# Nanobody variants against a pentapeptide repeat-containing protein

The target is a pentapeptide repeat-containing protein from the Terrabacteria group.

Target sequence: MANQQHYSILNHGVSLWNLWRKEHPDILPDLSGLILIKANLNRANLSRADLNRASLSRIDLSESNLSEANLSGAILYRANLNQTNLSKADLSLAFLVRSELIRANLRGASLKGANLSKVDLYSADLMFADLNGTDLSEANLSGACLNGSFLYRANLAYADLSDANLSGAILDEANLRGAIYAQEQFSRAKSYVNIIR

Starting nanobody, numbered sequentially along the chain: QVQLQESGGGLVQAGGSLRLSCAASGYTGIPLLTAWYRQAPGKEREFVAAINIDGPTGYADSVKGRFTISRDNAKNTVYLQMNSLKPEDTAVYYCAAIMVDPYYIDEYWGQGTQVTVSS

Predicted structure:
């Protein structure tokens, strides 16, 4: 459960939160299990914060720093994550359905088993991300960088992969039924054994 | 077909209490998140309270200490106990639930129930 002092500081607004983070860089925020529905945390410094299983439906986290944050099992339904730094974050088993992640940095993030159906990942950076077993059905991945990513058994049914970079990606057993892509995108992938078309 | 039905609204004097119910039909699981929202005339819909599938609850600052959200899983119903009601609590109250089935997740809304708090 969340540290109540940390929650109290966050409730006083992003400016005070960021000042506190700057003045106490050795303290890792504990915001686990918090309910922050529709909160405005635009540009918040939440790097390395523990948000495990937090309820963040409709939250505005645009342009925030969530690098190395623990968001495992978090509910991010319809969240605004545009231009958010999520590099190396743990989003395993998170629920991001209908969220916006336009131009988000997800480099090296874990999304294993997460639900990203109907998300907007336009031009997002997913280089080296772990997307094993991730539900990306109906996602907009157009222009996304998926270089070196792991998509084993990912569900990409009806996803838009137009202009996505798949160089070095592993797509074994991925479901691509109805997805939009050019065949040459797969020529640069590392592996795509047993793809569902 | 999944449906949410709110009930328990009505007219009450300031300082009084009401208990709202949000009953789910067409879905037998526990919602990932069930939340109450309210909308007063001429105002934006605002968050009131929520209960997570794992049990944690959360409240808007304006209702903390006065409102309590709870869940009865046997009845597929979420309750909002509203105590110490004020005229500014007057609004249409909506429940919304994020429900998961094996192949997708979606949010469902009720039609709303009116709460009117007189001076």
């Amino acid at each position: 459960m969340a540290n109540q002092q940390h929650y109290s500081i966050l409730n006083h607004g992003v400016s005070l939160w960021n000042l506190w983070r700057k003045e106490h860089p050795d303290i890792l925020p504990d915001l686990s299990g918090l309910i922050l529905i529709k909160a405005n945390l635009n540009r918040a410094n939440l790097s390395r914060a523990d948000l495990n299983r937090a309820s963040l439906s409709r939250i505005d986290l645009s342009e925030s720093n969530l690098s190395e944050a623990n968001l495992s099992g978090a509910i991010l339904y319809r969240a605004n994550l545009n231009q958010t730094n999520l590099s190396k974050a743990d989003l395993s088993l998170a629920f991001l359905v209908r969220s916006e992640l336009i131009r988000a940095n997800l480099r090296g993030a874990s999304l294993k088993g997460a639900n990203l159906s109907k998300v907007d990942l336009y031009s997002a950076d997913l280089m080296f991300a772990d997307l094993n077993g991730t539900d990306l059905s109906e996602a907009n991945l157009s222009g996304a960088c998926l270089n070196g990513s792991f998509l084993y058994r990912a569900n990409l049914a009806y996803a838009d992969l137009s202009d996505a970079n798949l160089s070095g990606a592993i797509l074994d057993e991925a479901n691509l039924r109805g997805a939009i892509y050019a065949q040459e995108q797969f020529s640069r992938a590392k592996s795509y054994v047993n793809i569902i078309r | 077909q999944v449906q949410l039905q709110e009930s328990g609204g009505g007219l009450v004097q300031a300082g009084g209490s009401l208990r709202l119910s949000c009953a789910a039909s067409g879905y037998t699981g526990i919602p990932l998140l069930t939340a109450w929202y309210r909308q007063a005339p001429g105002k934006e819909r605002e968050f009131v309270a929520a209960i997570n599938i794992d049990g944690p609850t959360g409240y808007a600052d304006s209702v903390k200490g006065r409102f309590t959200i709870s869940r009865d899983n046997a009845k597929n119903t979420v309750y909002l106990q509203m105590n110490s009601l004020k005229p500014e609590d007057t609004a249409v109250y909506y429940c919304a639930a994020i429900m998961v089935d094996p192949y997708y997740i979606d949010e469902y809304w009720g039609q709303g129930t009116q709460v009117t708090v007189s001076s």

Every structure and every change in binding described here is a computed prediction, not a measurement.

## 1. L32I, I105V and D106E

The first candidate combines L32I in CDR1 with I105V and D106E in CDR3, and its predicted affinity is far lower than that of the start.

In the starting nanobody, Leu32 rests against target Phe95, and Ile105 against target Phe95 and Val97. Binder Asp106 forms a hydrogen bond to target Tyr77 and a salt bridge with target Arg98. Each replacement keeps the chemical class while changing shape or length, yet the candidate has no reliable bound arrangement, and no single replacement can be blamed. The start remains the working design.

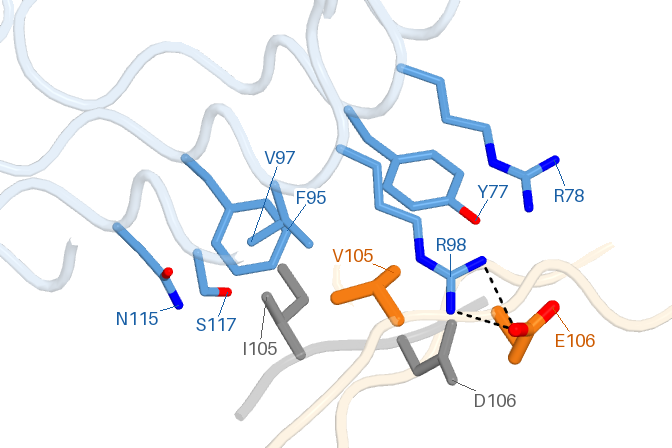
I105V and D106E near target Tyr77, Phe95, Val97 and Arg98, with old side chains in gray, new ones in orange and target residues in blue. Only one of the repeated predictions is pictured each time, with dashes for its possible hydrogen bonds; the text goes by what most predictions agree on, which may be fewer bonds.

## 2. P56N

P56N, in CDR2, is predicted to boost binding.

Binder Pro56 only grazes target Gly33 and Ile35. Asparagine brings an amide that hydrogen-bonds to the backbone of Gly33, something proline cannot offer, and this probably accounts for the gain. Elsewhere, binder Asn52 meets target Ile35 and binder Ile105 reaches target Asn115, while binder Leu33 and Ala50 lose touch with target Ser55 and Ile35, respectively. This candidate becomes the working design.

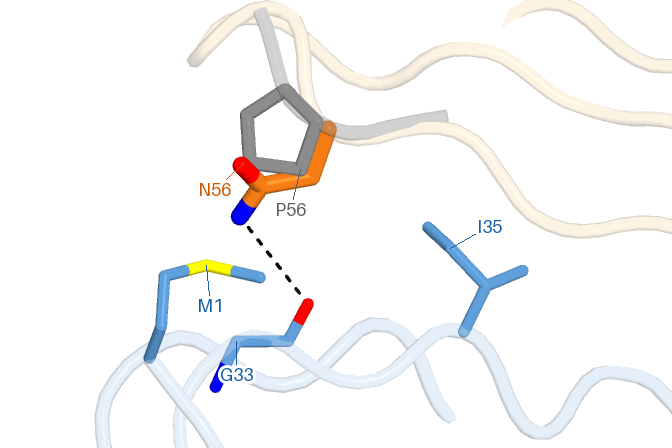
P56N beside target Met1, Gly33 and Ile35.

## 3. L32I, G58M and I98W

Together, L32I in CDR1, G58M in CDR2 and I98W in CDR3 are predicted to diminish binding sharply.

In the working design, Leu32 lies against target Ile75 and Phe95, Gly58 skims target Ile35, and Ile98 leans on target Tyr77. The candidate cannot be placed on the target with any certainty. Methionine and tryptophan both add considerable bulk, so crowding is plausible, though there are no new contacts to confirm it. None of these replacements is kept.

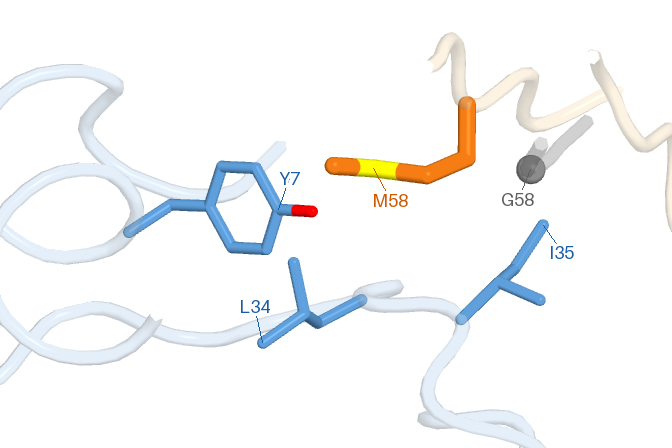
G58M with target Tyr7, Leu34 and Ile35.

## 4. L32I

On its own, L32I leaves predicted affinity about the same.

Like leucine, isoleucine sits against target Ile75 and Phe95, so this hydrophobic patch seems to accept either isomer. Binder Ile98 gains contact with target Phe95, and binder Ile105 loses target Val97. The result suggests that the loss in candidate 3 involves G58M, I98W or the combination of replacements. The working design keeps Leu32.

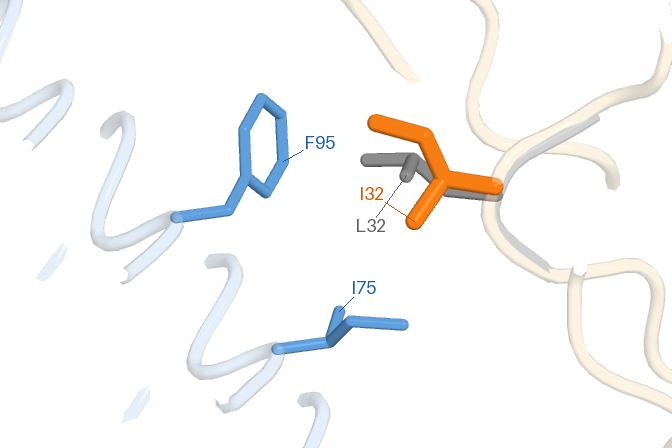
L32I next to target Ile75 and Phe95.

## 5. L32P, D106E and E107D

With L32P in CDR1 and D106E and E107D in CDR3, predicted affinity is much lower.

Beforehand, binder Leu32 covers target Ile75 and Phe95, and binder Asp106 has only marginal contact with target Tyr77 and Arg98. Binder Glu107 forms a salt bridge with target Arg58 and lies along Tyr77. No dependable complex emerges afterward. Proline may distort CDR1, and changing the lengths of the two acids may misplace their charges, but these effects cannot be separated. The candidate is set aside.

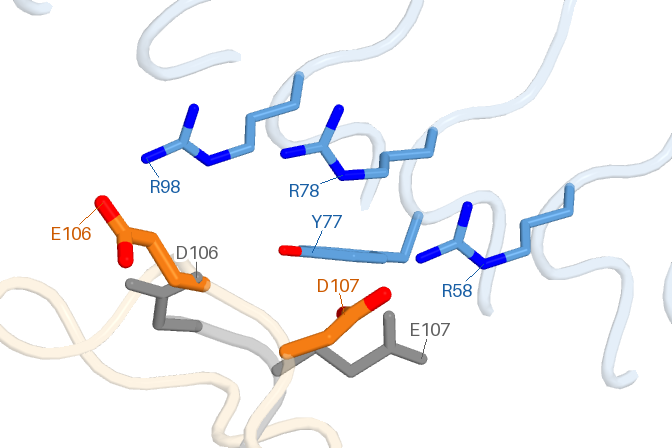
E107D and D106E laid onto the earlier design's pose, near target Arg58, Tyr77 and Arg98.

## 6. I98L

The CDR3 replacement I98L gives a higher predicted affinity.

Both side chains rest on target Tyr77, so the contacts alone do not explain the gain. Leucine branches one carbon farther from the backbone than isoleucine, which may let it fit the aromatic ring more comfortably. Leu98 joins Asn56 in the working design.

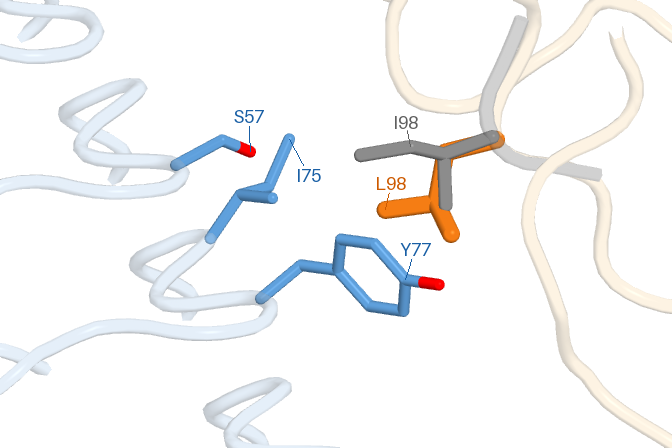
I98L among target Ser57, Ile75 and Tyr77.

## 7. N56D, G58S and D106I

This candidate carries N56D and G58S in CDR2 and D106I in CDR3, and is predicted to diminish binding greatly.

Of the three original binder residues, only Asn56 makes a firm contact, its hydrogen bond to the backbone of target Gly33. Gly58 just brushes target Ile35, as Asp106 does target Tyr77 and Arg98. The candidate has no well-defined binding position. Charged aspartate lacks the hydrogen-bond donor of asparagine's side chain, which could matter, but either of the other replacements may contribute. The working design is unchanged.

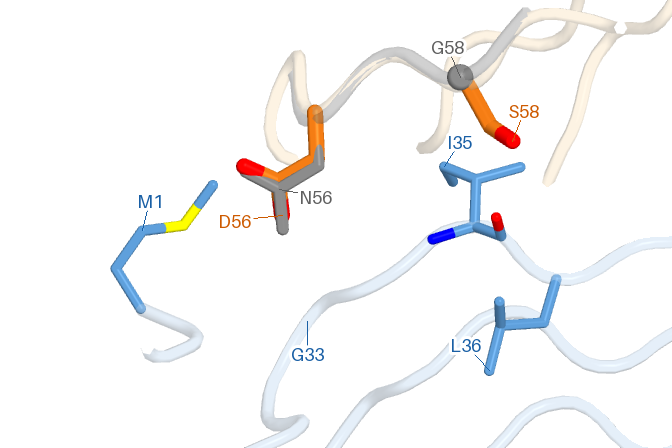
N56D and G58S superimposed on the earlier design's pose, with target Met1, Gly33, Ile35 and Leu36.

## 8. I105G

I105G removes a CDR3 side chain and makes little difference to predicted binding.

Binder Ile105 touches target Phe95, Val97 and Asn115, whereas glycine makes no lasting contact. Binder Leu98 now reaches Phe95, which may compensate. Evidently a side chain can sit in the interface without being essential to it. The working design retains Ile105.

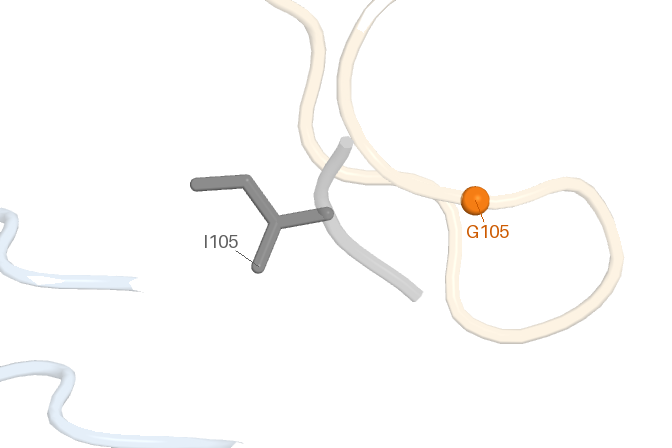
I105G with the old binder laid onto the new pose and no target residue close enough to be drawn.

## 9. N56Y

Predicted affinity is lower with N56Y in CDR2.

Tyrosine settles against target Met1 and Gly33, but the hydrogen bond to the Gly33 backbone disappears. Binder Ala50 also takes over from binder Asn52 in touching target Ile35. Taken with candidate 2, this suggests that a well-placed polar bond is worth more here than a large ring. Asn56 stays.

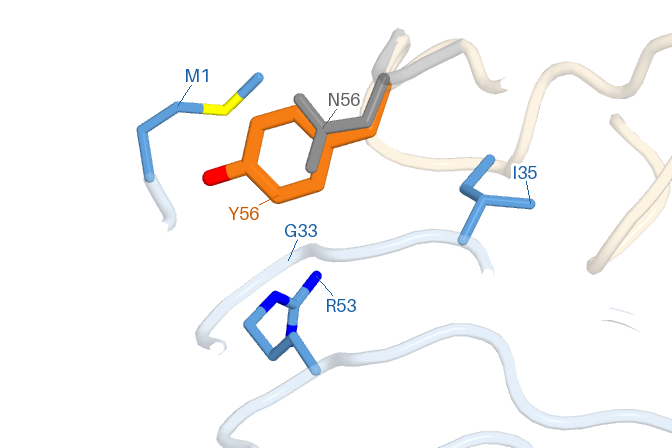
N56Y near target Met1, Gly33, Ile35 and Arg53.

## 10. E107W

E107W, in CDR3, is predicted to diminish binding severely.

Binder Glu107 pairs its negative charge with target Arg58 while lying against target Tyr77. With tryptophan, the nanobody finds no convincing position on the target. As the only replacement, it is responsible for the loss, although the cause could be the missing salt bridge, the bulky indole ring or both. Glu107 is retained.

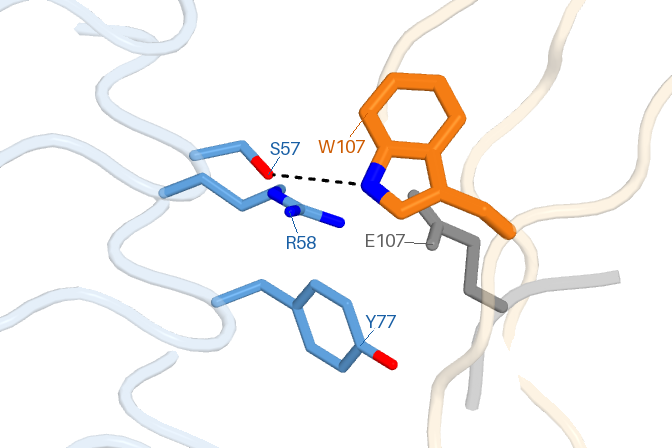
E107W with target Ser57, Arg58 and Tyr77.

## 11. L32V

Shortening the CDR1 side chain with L32V lowers predicted affinity.

In the current working design, Leu32 contacts target Phe95. Valine touches target Ile75 instead. New contacts from binder Val100 to Phe95 and from binder Ala50 to target Ile35 do not make up the difference. Since isoleucine keeps Phe95 and is tolerated, valine is probably too short to reach the ring. The replacement is dropped.

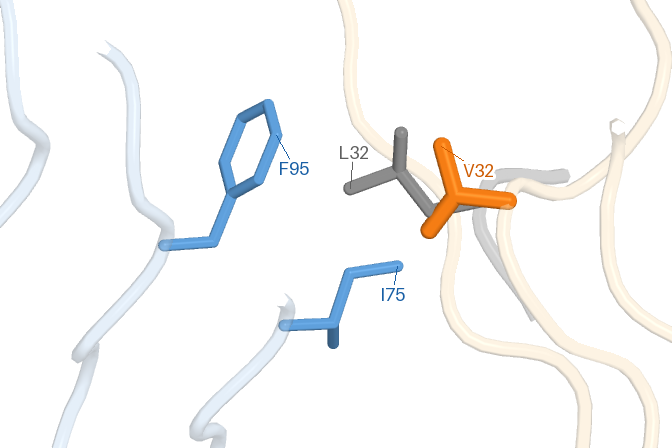
L32V beside target Ile75 and Phe95.

## 12. A35D, I105V and E107D

Combining A35D in CDR1 with I105V and E107D in CDR3 gives a far lower predicted affinity.

Binder Asp107 keeps the salt bridge to target Arg58 and the contact with target Tyr77, and adds hydrogen bonds to that tyrosine. Binder Val105 holds target Phe95 and Val97 but loses Asn115, while binder Leu98 gains Phe95. These contacts do not account for so large a loss.

One suspect is binder Asp35. Like alanine, it only grazes target Ile37, and it approaches target Arg58 without forming a salt bridge. An unpaired charge beside a hydrophobic residue may be costly, but this candidate does not isolate it. Nothing is carried forward.

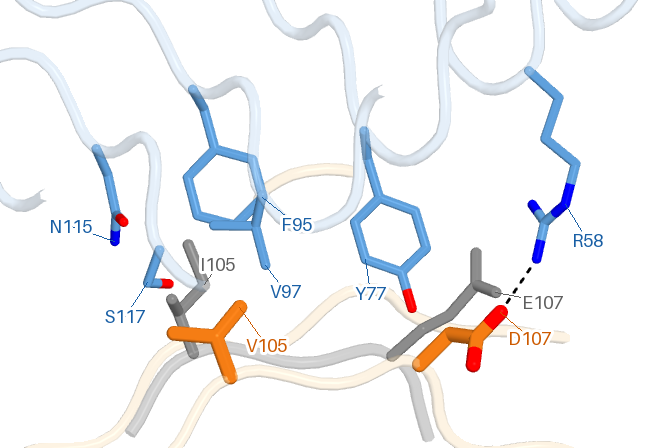
I105V and E107D near target Arg58, Tyr77, Phe95 and Val97.

## 13. A35I, V100A and I105V

A35I in CDR1, together with V100A and I105V in CDR3, is predicted to boost binding.

Binder Ile35 fits against target Ile37, which alanine scarcely reaches. Binder Ala100 touches target Phe95, where valine has no persistent contact. Binder Val105 keeps Phe95 but gives up target Val97 and Asn115. In addition, binder Leu33 regains target Ser55 and binder Leu98 meets Phe95. Closer hydrophobic packing is a reasonable explanation, though the credit cannot be divided from this result. All three replacements enter the working design.

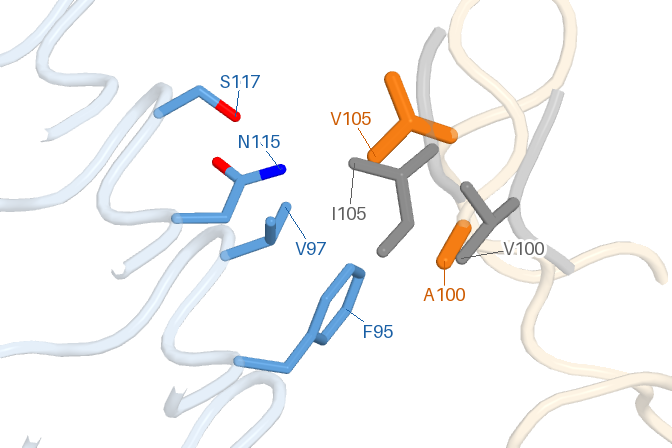
I105V and V100A with target Phe95, Val97 and Asn115.

## 14. L32P, L33F and D106G

With L32P and L33F in CDR1 and D106G in CDR3, predicted affinity falls steeply.

In the working design, Leu32 touches target Phe95, and Leu33 sits against target Ser55 and Ile75. Binder Asp106 again has its hydrogen bond to target Tyr77 and salt bridge with target Arg98. The candidate yields no trustworthy complex. A backbone constrained by proline, an oversized ring and a lost charge are all possible causes. The working design stands.

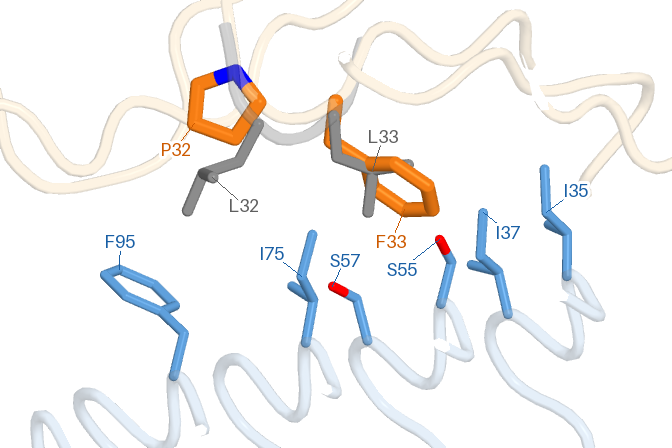
L33F and L32P among target Ile37, Ser55, Ile75 and Phe95.

## 15. E107W

Made in the updated working design, E107W is again predicted to diminish binding drastically.

Binder Glu107 still engages target Arg58 and Tyr77, and tryptophan again leaves the bound arrangement unresolved. The packing added in candidate 13 apparently cannot offset this replacement, so Glu107 remains.

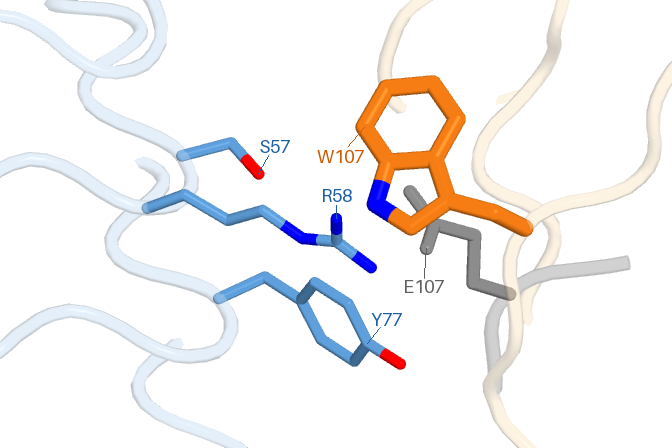
E107W alongside target Ser57, Arg58 and Tyr77.

## 16. A100V

A100V restores the original CDR3 residue, and predicted affinity is essentially unchanged.

Binder positions 100 and 98 both lose contact with target Phe95, while binder Val105 picks up target Val97. V100A therefore seems to contribute little to candidate 13. Because position 105 tolerates even glycine, A35I is the likeliest source of that gain, although it is never tested alone. The working design keeps Ala100.

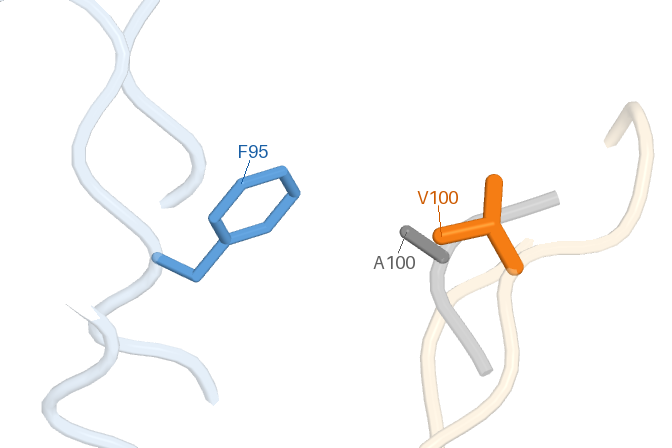
A100V next to target Phe95.

## The final design and what the predictions favor

The best design overall is candidate 13, which carries A35I, P56N, I98L, V100A and I105V. Its predicted affinity is far higher than that of the start, and its interface is modelled with confidence.

Final sequence: QVQLQESGGGLVQAGGSLRLSCAASGYTGIPLLTIWYRQAPGKEREFVAAINIDGNTGYADSVKGRFTISRDNAKNTVYLQMNSLKPEDTAVYYCAALMADPYYVDEYWGQGTQVTVSS

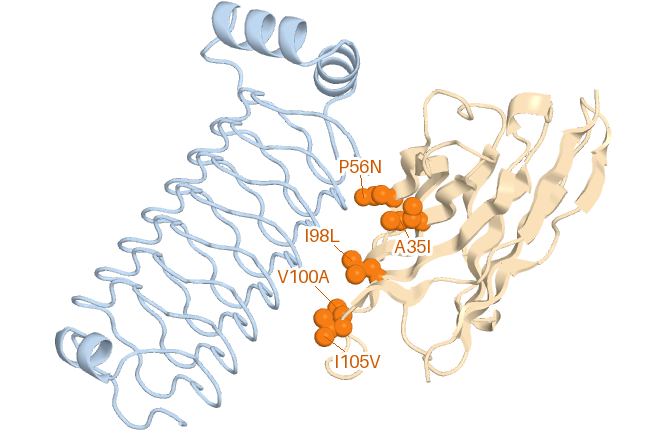
The whole final complex, with the target in pale blue, the binder in pale orange and the side chains that differ from the start as orange spheres.

The predictions favor medium-sized aliphatic side chains against the target's hydrophobic residues. Binder position 32 does best with leucine or isoleucine, long enough to reach target Phe95. Position 98 prefers leucine to isoleucine against target Tyr77, and isoleucine at binder position 35 appears to suit target Ile37. Positions 100 and 105 are more forgiving.

Among the polar contacts, the clearest preferences are for binder Asn56, bonded to the backbone of target Gly33, and an acid at binder position 107, paired with target Arg58, where glutamate is the best-supported choice. Binder Asp106 links to target Tyr77 and Arg98, and binder Leu33 to target Ser55 and Ile75, but both are replaced only alongside other residues, so their individual weight is uncertain.

Several unvaried binder residues complete the modelled interface. In CDR2, Asn52 hydrogen-bonds to target Ser55 and Asp54 pairs with target Arg53. In the framework, Tyr37, Arg45 and Phe47 engage target Arg58, Lys38 and Ile37, respectively.

In the binder, the predictions argue against tryptophan at 107, tyrosine at 56 and valine at 32. Proline at 32, aspartate at 35 and bulky residues at 58 or 98 also call for caution, though that evidence comes only from combined replacements.